# Designing a nanobody against a Deinococcus RidA family protein

The target is a RidA family protein from Deinococcus: MDKALSLQARTFRIGLDSEEAAAHAGLLSRQVYLVLGRLIAELRAQQCTLRDVHRLTFLVTDIGSMGEAYECLEQLNDLNDPPAGSAVVVPALTHSGALVEVECVCSPEGTRTPAKAPQG

The starting nanobody, numbered sequentially along its chain: QVQLQESGGGLVQAGGSLRLSCAASGSISEIFDTGWYRQAPGKEREQVAGISSRGRTRYADSVKGRFTISRDNDTVYLQMNSLKPEDTAVYYCAAGLGLSRGSISGIAYWGQGTQVTVSS

Modelled complex:
Amino acid sequence: MDKALSLQARTFRIGLDSEEAAAHAGLLSRQVYLVLGRLIAELRAQQCTLRDVHRLTFLVTDIGSMGEAYECLEQLNDLNDPPAGSAVVVPALTHSGALVEVECVCSPEGTRTPAKAPQG
Amino acid sequence: QVQLQESGGGLVQAGGSLRLSCAASGSISEIFDTGWYRQAPGKEREQVAGISSRGRTRYADSVKGRFTISRDNDTVYLQMNSLKPEDTAVYYCAAGLGLSRGSISGIAYWGQGTQVTVSS
Repeated sequence: MDKALSLQARTFRIGLDSEEAAAHAGLLSRQVYLVLGRLIAELRAQQCTLRDVHRLTFLVTDIGSMGEAYECLEQLNDLNDPPAGSAVVVPALTHSGALVEVECVCSPEGTRTPAKAPQG
Repeated sequence: QVQLQESGGGLVQAGGSLRLSCAASGSISEIFDTGWYRQAPGKEREQVAGISSRGRTRYADSVKGRFTISRDNDTVYLQMNSLKPEDTAVYYCAAGLGLSRGSISGIAYWGQGTQVTVSS
């Protein structure tokens, strides 16, 4: 595969590590906050912002947690160019105590800046 | 680690004004709402006001016309005018989802609180 394919959308999954999941077990809103904070940090590492996100999928372990996932998606609809969003219930997440993880698809704006870059 | 730091509380005579500030460190304000809540002795904590990252506001009926919530970068303010003895309470800043729409269940973090005392 050539280098042109490496410029395609990036897919990554964000969740708490094992210590964080244990420390915040049962605290869904806290876990959502922490997972979204890690998402922002990872987007920056990928040279992306929330505006570059095409899709977010919230993965939750319990049907009762779907409301918080949808509240988060409703919050994101206030952005100028919100990502497509969904939430799904899964049997288990990466670590015991984890209630939520997020899968993100983003594409960084151009890997080469033109002589006159578009004003973002 | 999100930390919310309230300031601006104190003692004021009825009819006076105070301005509370909520400074957030580690907050991801482009996603989450900020809210002001209060709790008088023996009463349940209630929302006073909420503001979204894009400036949508909500107020409790008891403070409409007297209190104004606003945002400047990562600091959220509550301007409290025409204060009454019944406004006496500990005031809390909170970060979470849906706070500009009146949600209570989406709070991820609370501040430590600042005392407001209105003397007659």

All structures and effects on binding described here come from prediction, not from laboratory tests.

## Trial 1: I28G and A108L

I28G with A108L likely disfavors complex formation strongly, and no reliable pose emerges. In the parent, the running best design, CDR3's Ala108 lies against target Tyr33 and hydrogen-bonds through backbone to target Arg30, while CDR1's Ile28 only grazes Tyr33. Leucine may crowd that spot, or glycine may slacken CDR1.

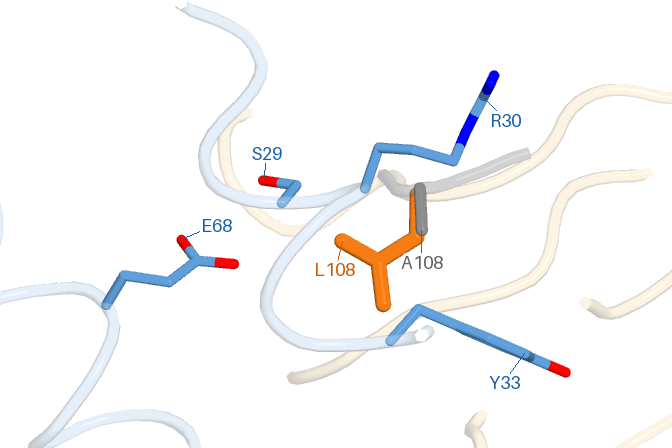
A108L overlaid on the parent's pose near target Arg30 and Tyr33, with the old side chain gray, the new one orange and target residues blue. Dashes in these pictures mark polar contacts in a single prediction; the description keeps to bonds found in a majority of the models.

## Trial 2: G26L and E30V

G26L with E30V is a predicted setback, with no dependable placement. In CDR1, Gly26 has no lasting contact and Glu30 rests on target Leu50. Valine might seem a natural partner for leucine, so the contacts leave this loss unexplained.

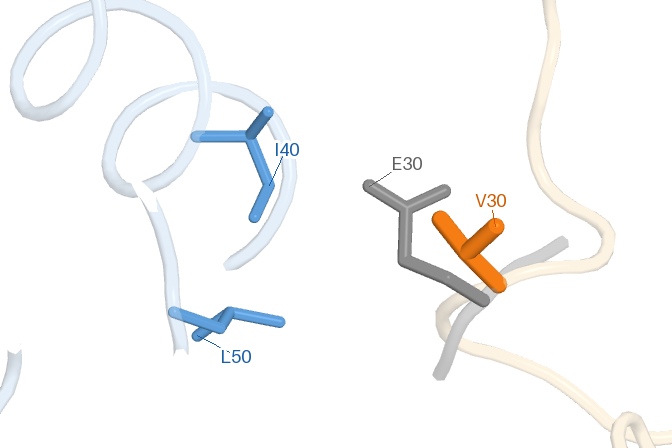
E30V overlaid on the parent's pose near target Ile40 and Leu50.

## Trial 3: R54S, R101S and I107D

The modelled consequence of R54S, R101S and I107D is a large loss, leaving the pose uncertain. The parent's Arg54, in CDR2, hydrogen-bonds to target Asp78's backbone; in CDR3, Arg101 salt-bridges target Glu71 and Ile107 brushes target Ser29. Removing two positive charges and adding a negative one probably suits this acidic surface poorly.

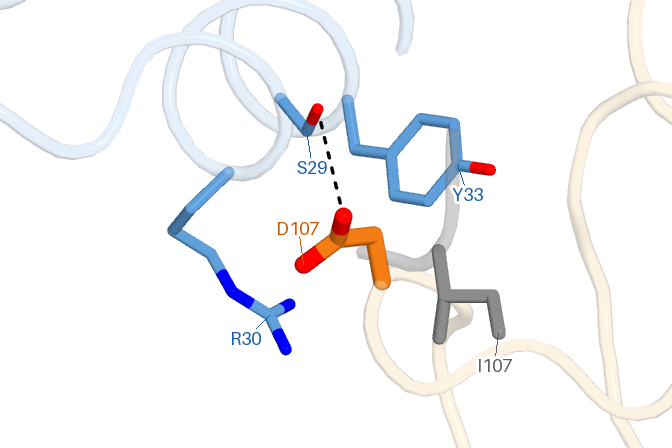
I107D near target Ser29, Arg30 and Tyr33.

## Trial 4: R56T and S105Y

With R56T and S105Y present, the binder's hold is expected to loosen sharply, and no trustworthy pose remains. Threonine cannot reproduce the salt bridge from CDR2's Arg56 to target Asp78. Tyrosine also adds bulk where CDR3's Ser105 makes a backbone hydrogen bond to target Ser29. Either could be responsible.

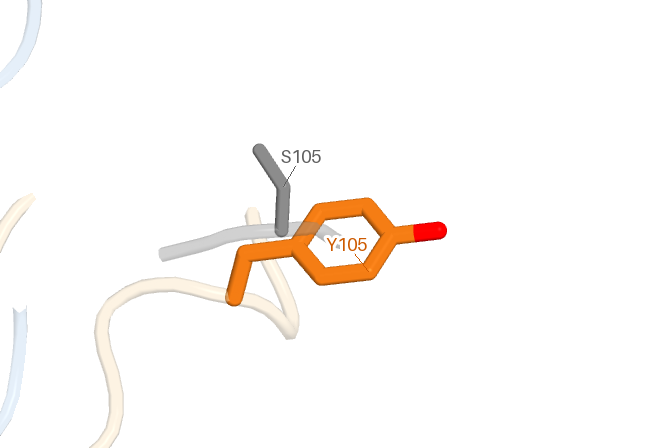
S105Y, with no target residue close enough to draw.

## Trial 5: R54I, L97N and Y109L

For R54I, L97N and Y109L, the computed change in binding is a steep decrease, without a settled pose. Besides Arg54's hydrogen bond, the swaps put two CDR3 packing contacts at risk: Leu97 on target Cys72 and Gln75, and Tyr109 on target Arg30 and Tyr33. Polar asparagine and nonaromatic leucine may cover those surfaces less well.

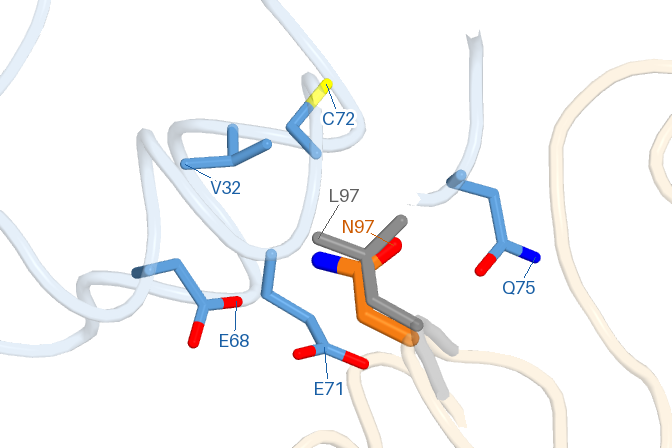
L97N overlaid on the parent's pose near target Glu71, Cys72 and Gln75.

## Trial 6: G26R, R54K and G96K

For G26R, R54K and G96K, the model expects binding to fall heavily and cannot place the binder reliably. Lysine keeps Arg54's charge near target Asp78 but changes its hydrogen-bonding geometry. Gly26 makes no regular contact and CDR3's Gly96 skims target Gln75, so long side chains there may disturb the loops. Added positive charge alone seems insufficient.

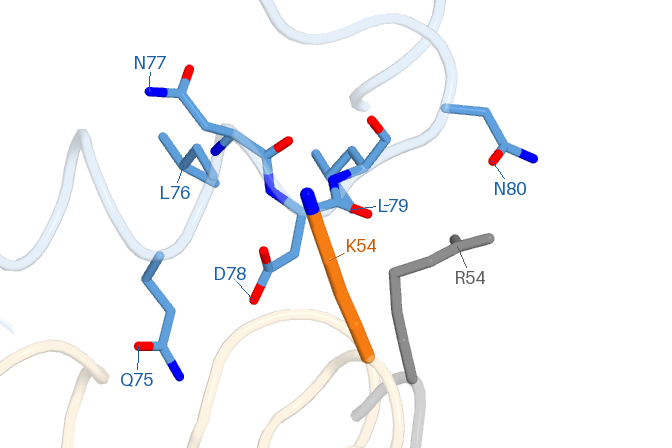
R54K overlaid on the parent's pose near target Asp78, Leu79 and Asn80.

## Trial 7: F32S, R54E and G98L

F32S, R54E and G98L together likely disfavor binding, and the pose becomes doubtful. Serine removes the CDR1 ring that lies on target Tyr33 and Leu36, and glutamate puts a like charge by target Asp78. Leucine may also crowd CDR3 where Gly98 makes a backbone hydrogen bond to target Gln75.

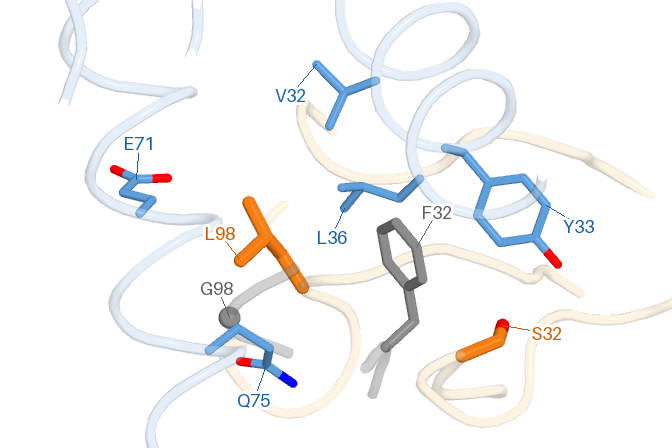
F32S and G98L near target Tyr33, Leu36 and Gln75.

## Trial 8: S27T and R101N

S27T with R101N amounts to a major predicted setback, with no convincing pose. CDR1's Ser27 hardly reaches target Tyr33, and threonine is a modest change. The likelier culprit is asparagine, short and neutral, which cannot replace Arg101's salt bridge to target Glu71.

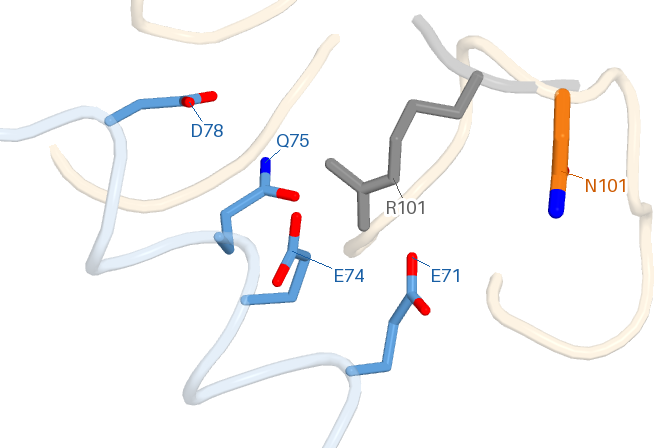
R101N overlaid on the parent's pose near target Glu71, Glu74 and Asp78.

## Trial 9: E30R and R101S

E30R and R101S bring a large modelled loss and an unresolved pose. The binder gives up Arg101's pairing with target Glu71 while reversing the charge of Glu30, which lies on target Leu50. An arginine in CDR1 apparently cannot compensate, and may itself do harm.

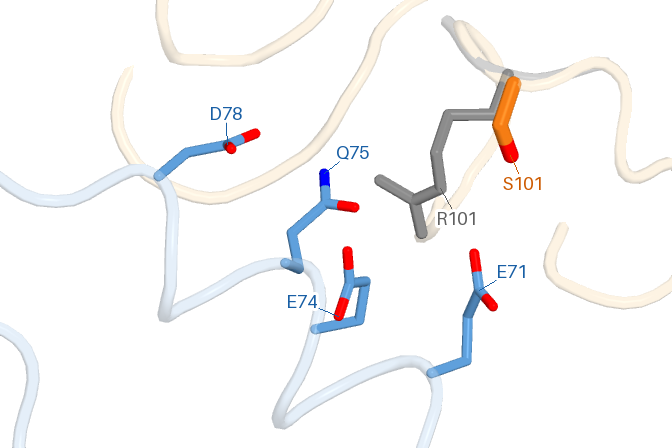
R101S overlaid on the parent's pose near target Glu71, Glu74 and Asp78.

## Trial 10: D33Y, G106H and A108Y

Given D33Y, G106H and A108Y, the predicted grip weakens greatly, and placement is unreliable. CDR1's Asp33 hydrogen-bonds to target Gln75, Gly106 grazes target Ser29 and Glu68, and Ala108 sits against target Tyr33. Three rings replacing small residues could prevent a close approach.

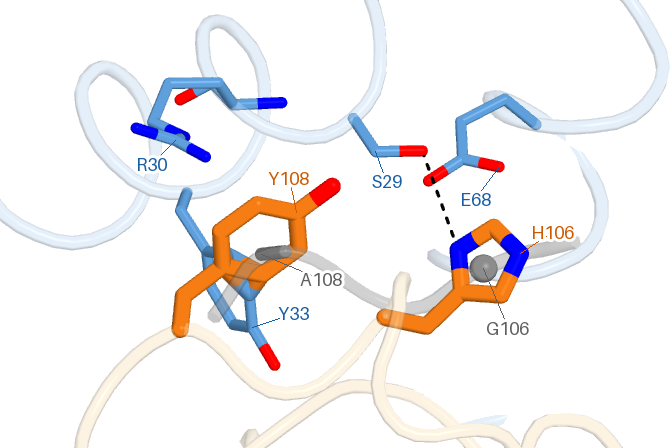
A108Y and G106H near target Ser29, Arg30, Tyr33 and Glu68.

## Trial 11: L97R, S103K and Y109L

Computed binding decreases with L97R, S103K and Y109L, and no firm pose appears. Lysine might complement target Glu71, which CDR3's Ser103 only brushes. Any benefit may be outweighed by disturbing Leu97's packing on target Cys72 and Gln75, or Tyr109's on target Arg30 and Tyr33.

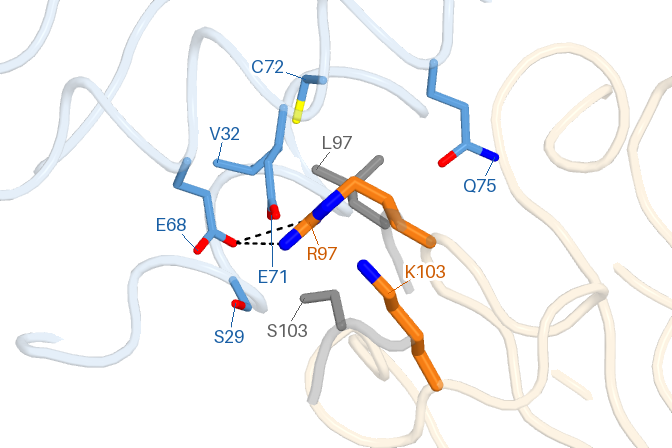
L97R and S103K near target Glu68, Glu71, Cys72 and Gln75.

## Trial 12: R54S and R101D

For R54S with R101D, the model expects binding to fall, again without a secure pose. Serine probably cannot reach target Asp78's backbone, and aspartate should repel Glu71, the target partner of Arg101. The drop is nonetheless smaller than with neutral replacements at 101, so charge alone does not explain its size.

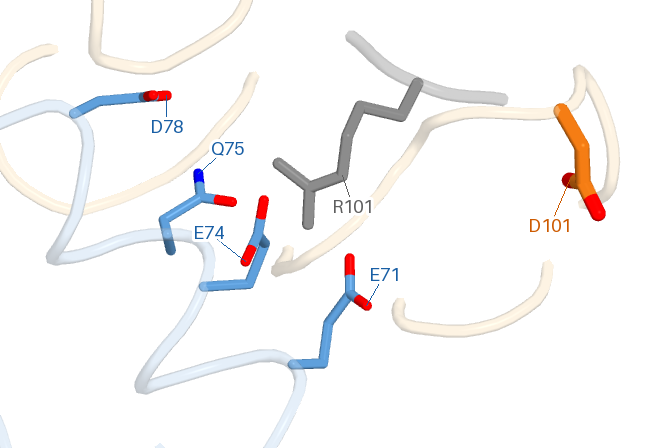
R101D overlaid on the parent's pose near target Glu71, Glu74 and Asp78.

## Trial 13: S27A and I107M

S27A with I107M likely disfavors the complex strongly, leaving its geometry uncertain. Ser27 and Ile107 make only glancing contact, with target Tyr33 and Ser29 respectively, so the contacts do not account for this. The starting design remains the parent.

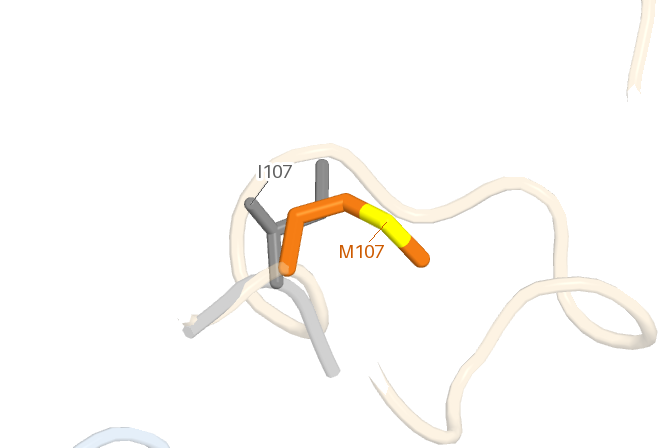
I107M overlaid on the parent's pose, with no target residue close enough to draw.

## Trial 14: A95S and I104G

A95S with I104G is a predicted improvement, and both swaps are carried forward. At the base of CDR3, Ser95 packs against target Tyr33, which alanine only grazed. Position 104 has no lasting contact before or after, and Ser105 loses its backbone hydrogen bond to target Ser29. Glycine may let the loop resettle, but neither swap is tested alone.

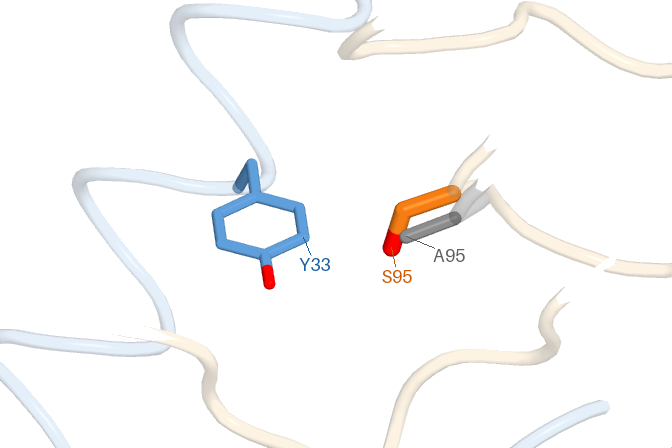
A95S beside target Tyr33.

## Trial 15: S105A and A108P

S105A and A108P yield a modelled gain, and this variant becomes the parent. Ala105 rests on target Glu71, whereas serine merely brushed target Glu68. Pro108 keeps the backbone hydrogen bond to target Arg30 and extends its packing from Tyr33 to Ser29 and Arg30. Its compact ring may add surface and stiffen CDR3 without the bulk of leucine or tyrosine.

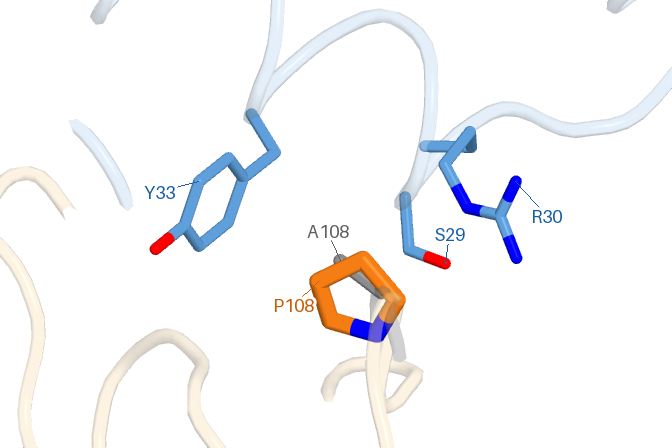
A108P near target Ser29, Arg30 and Tyr33.

## Trial 16: I107P and P108A

With I107P and P108A in place, the hold is expected to loosen sharply, and the pose is no longer dependable. The proline moves from 108, where it covers target Ser29, Arg30 and Tyr33, to 107, which hardly reaches Ser29. Lost packing or an altered backbone could be responsible. The parent stays.

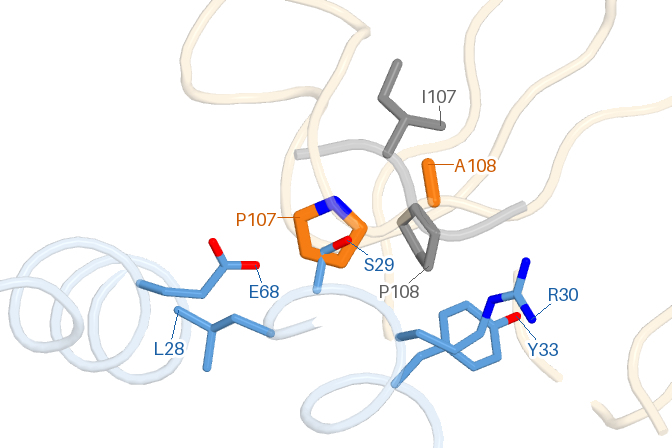
P108A and I107P overlaid on the parent's pose near target Ser29, Arg30 and Tyr33.

## Trial 17: I28Y, L97I and I107P

Predicted binding increases with I28Y, L97I and I107P, and all three are kept. In this parent, Ile28 lies on target Tyr33, Gly37 and Ile40; tyrosine instead covers Gly37 and Ala41, whose small size plausibly leaves room for a ring. Ile97 preserves leucine's packing on target Glu71, Cys72 and Gln75.

Pro107 has no steady contact, but is evidently tolerated here, with Pro108 retained. Elsewhere, binder Phe32 gains target Gly37, binder Ala105 gains a backbone hydrogen bond to target Glu68, and binder Ile31 leaves target Leu50. The credit cannot be divided among the swaps.

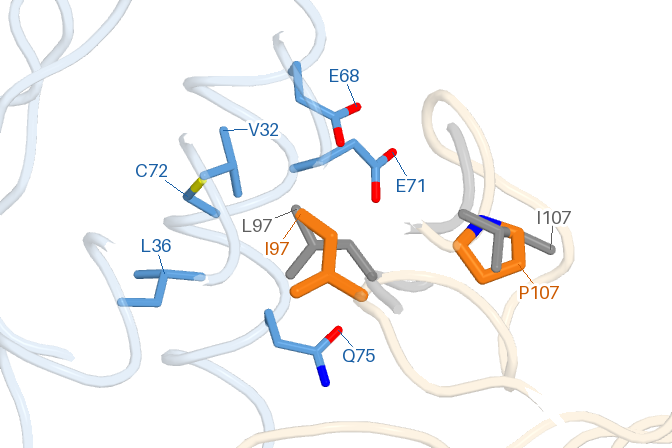
L97I and I107P, with target Glu68, Glu71, Cys72 and Gln75.

## Trial 18: R56K and G104F

For R56K with G104F, the model expects binding to fall steeply, so neither is kept. Phe104 packs on target Tyr33, Glu68 and Glu71, where glycine only skimmed the glutamates, and binder Ile31 and Arg54 also gain contacts. But Lys56 scarcely reaches target Asp78, losing arginine's salt bridge. Binder Glu30 loses its bridge to target Arg44, Val2 leaves target Tyr33, and Phe32 leaves target Gly37. The new ring may shift the binder at the expense of these interactions.

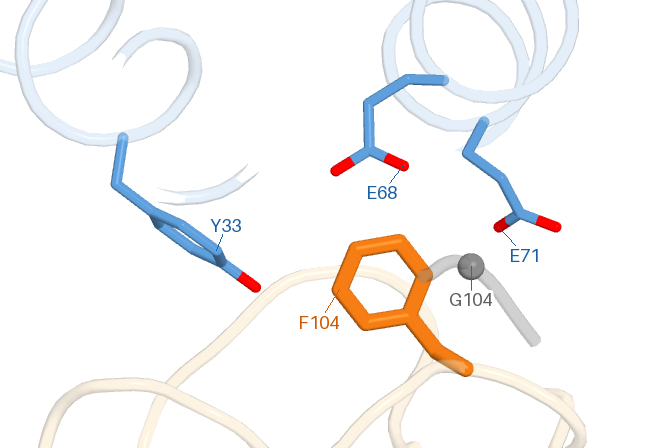
G104F near target Tyr33, Glu68 and Glu71.

## The final design

The best design comes from trial 17: QVQLQESGGGLVQAGGSLRLSCAASGSYSEIFDTGWYRQAPGKEREQVAGISSRGRTRYADSVKGRFTISRDNDTVYLQMNSLKPEDTAVYYCASGIGLSRGSGAGPPYWGQGTQVTVSS

It carries I28Y, A95S, L97I, I104G, S105A, I107P and A108P. It is predicted to bind far better than the start, with a confidently modelled interface on a largely helical surface.

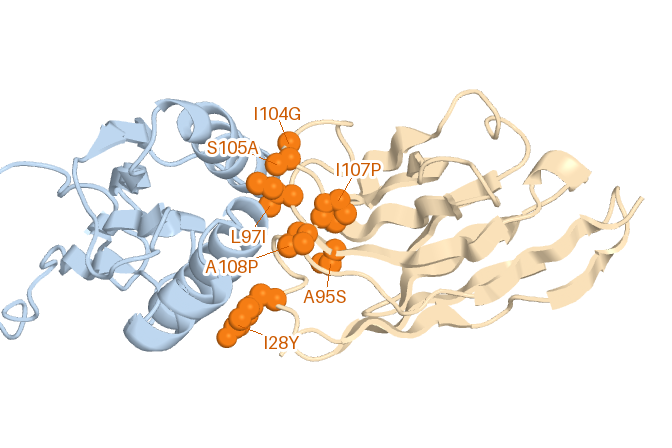
The final complex, with the target pale blue, the binder pale orange and side chains that differ from the start as orange spheres.

## What this target wants

The predictions favor close packing around target Tyr33, supplied by binder Val2, Phe32, Pro108 and Tyr109, with hydrogen bonds from the small hydroxyls of Ser27 and Ser95. Farther along that helix, binder Ile31 covers Leu36 and Ile40, and aromatic Tyr28 covers Gly37 and Ala41.

On the acidic side, they favor binder Arg56 against target Asp78, Arg101 bridging Glu71 and Asp78, and Arg54 at Leu79's backbone. Target Gln75 takes hydrogen bonds from binder Asp33 and Arg101 and backbone bonds with Ile31 and Gly98, beside a branched hydrophobic residue at 97. Binder Glu30 pairs with target Arg44.

The predictions argue against replacing those arginines, even with lysine, against polar residues at binder position 97, and against bulk at 96, 98, 104 to 106, or 108. Every trial combines swaps, so these preferences remain inferences about individual positions.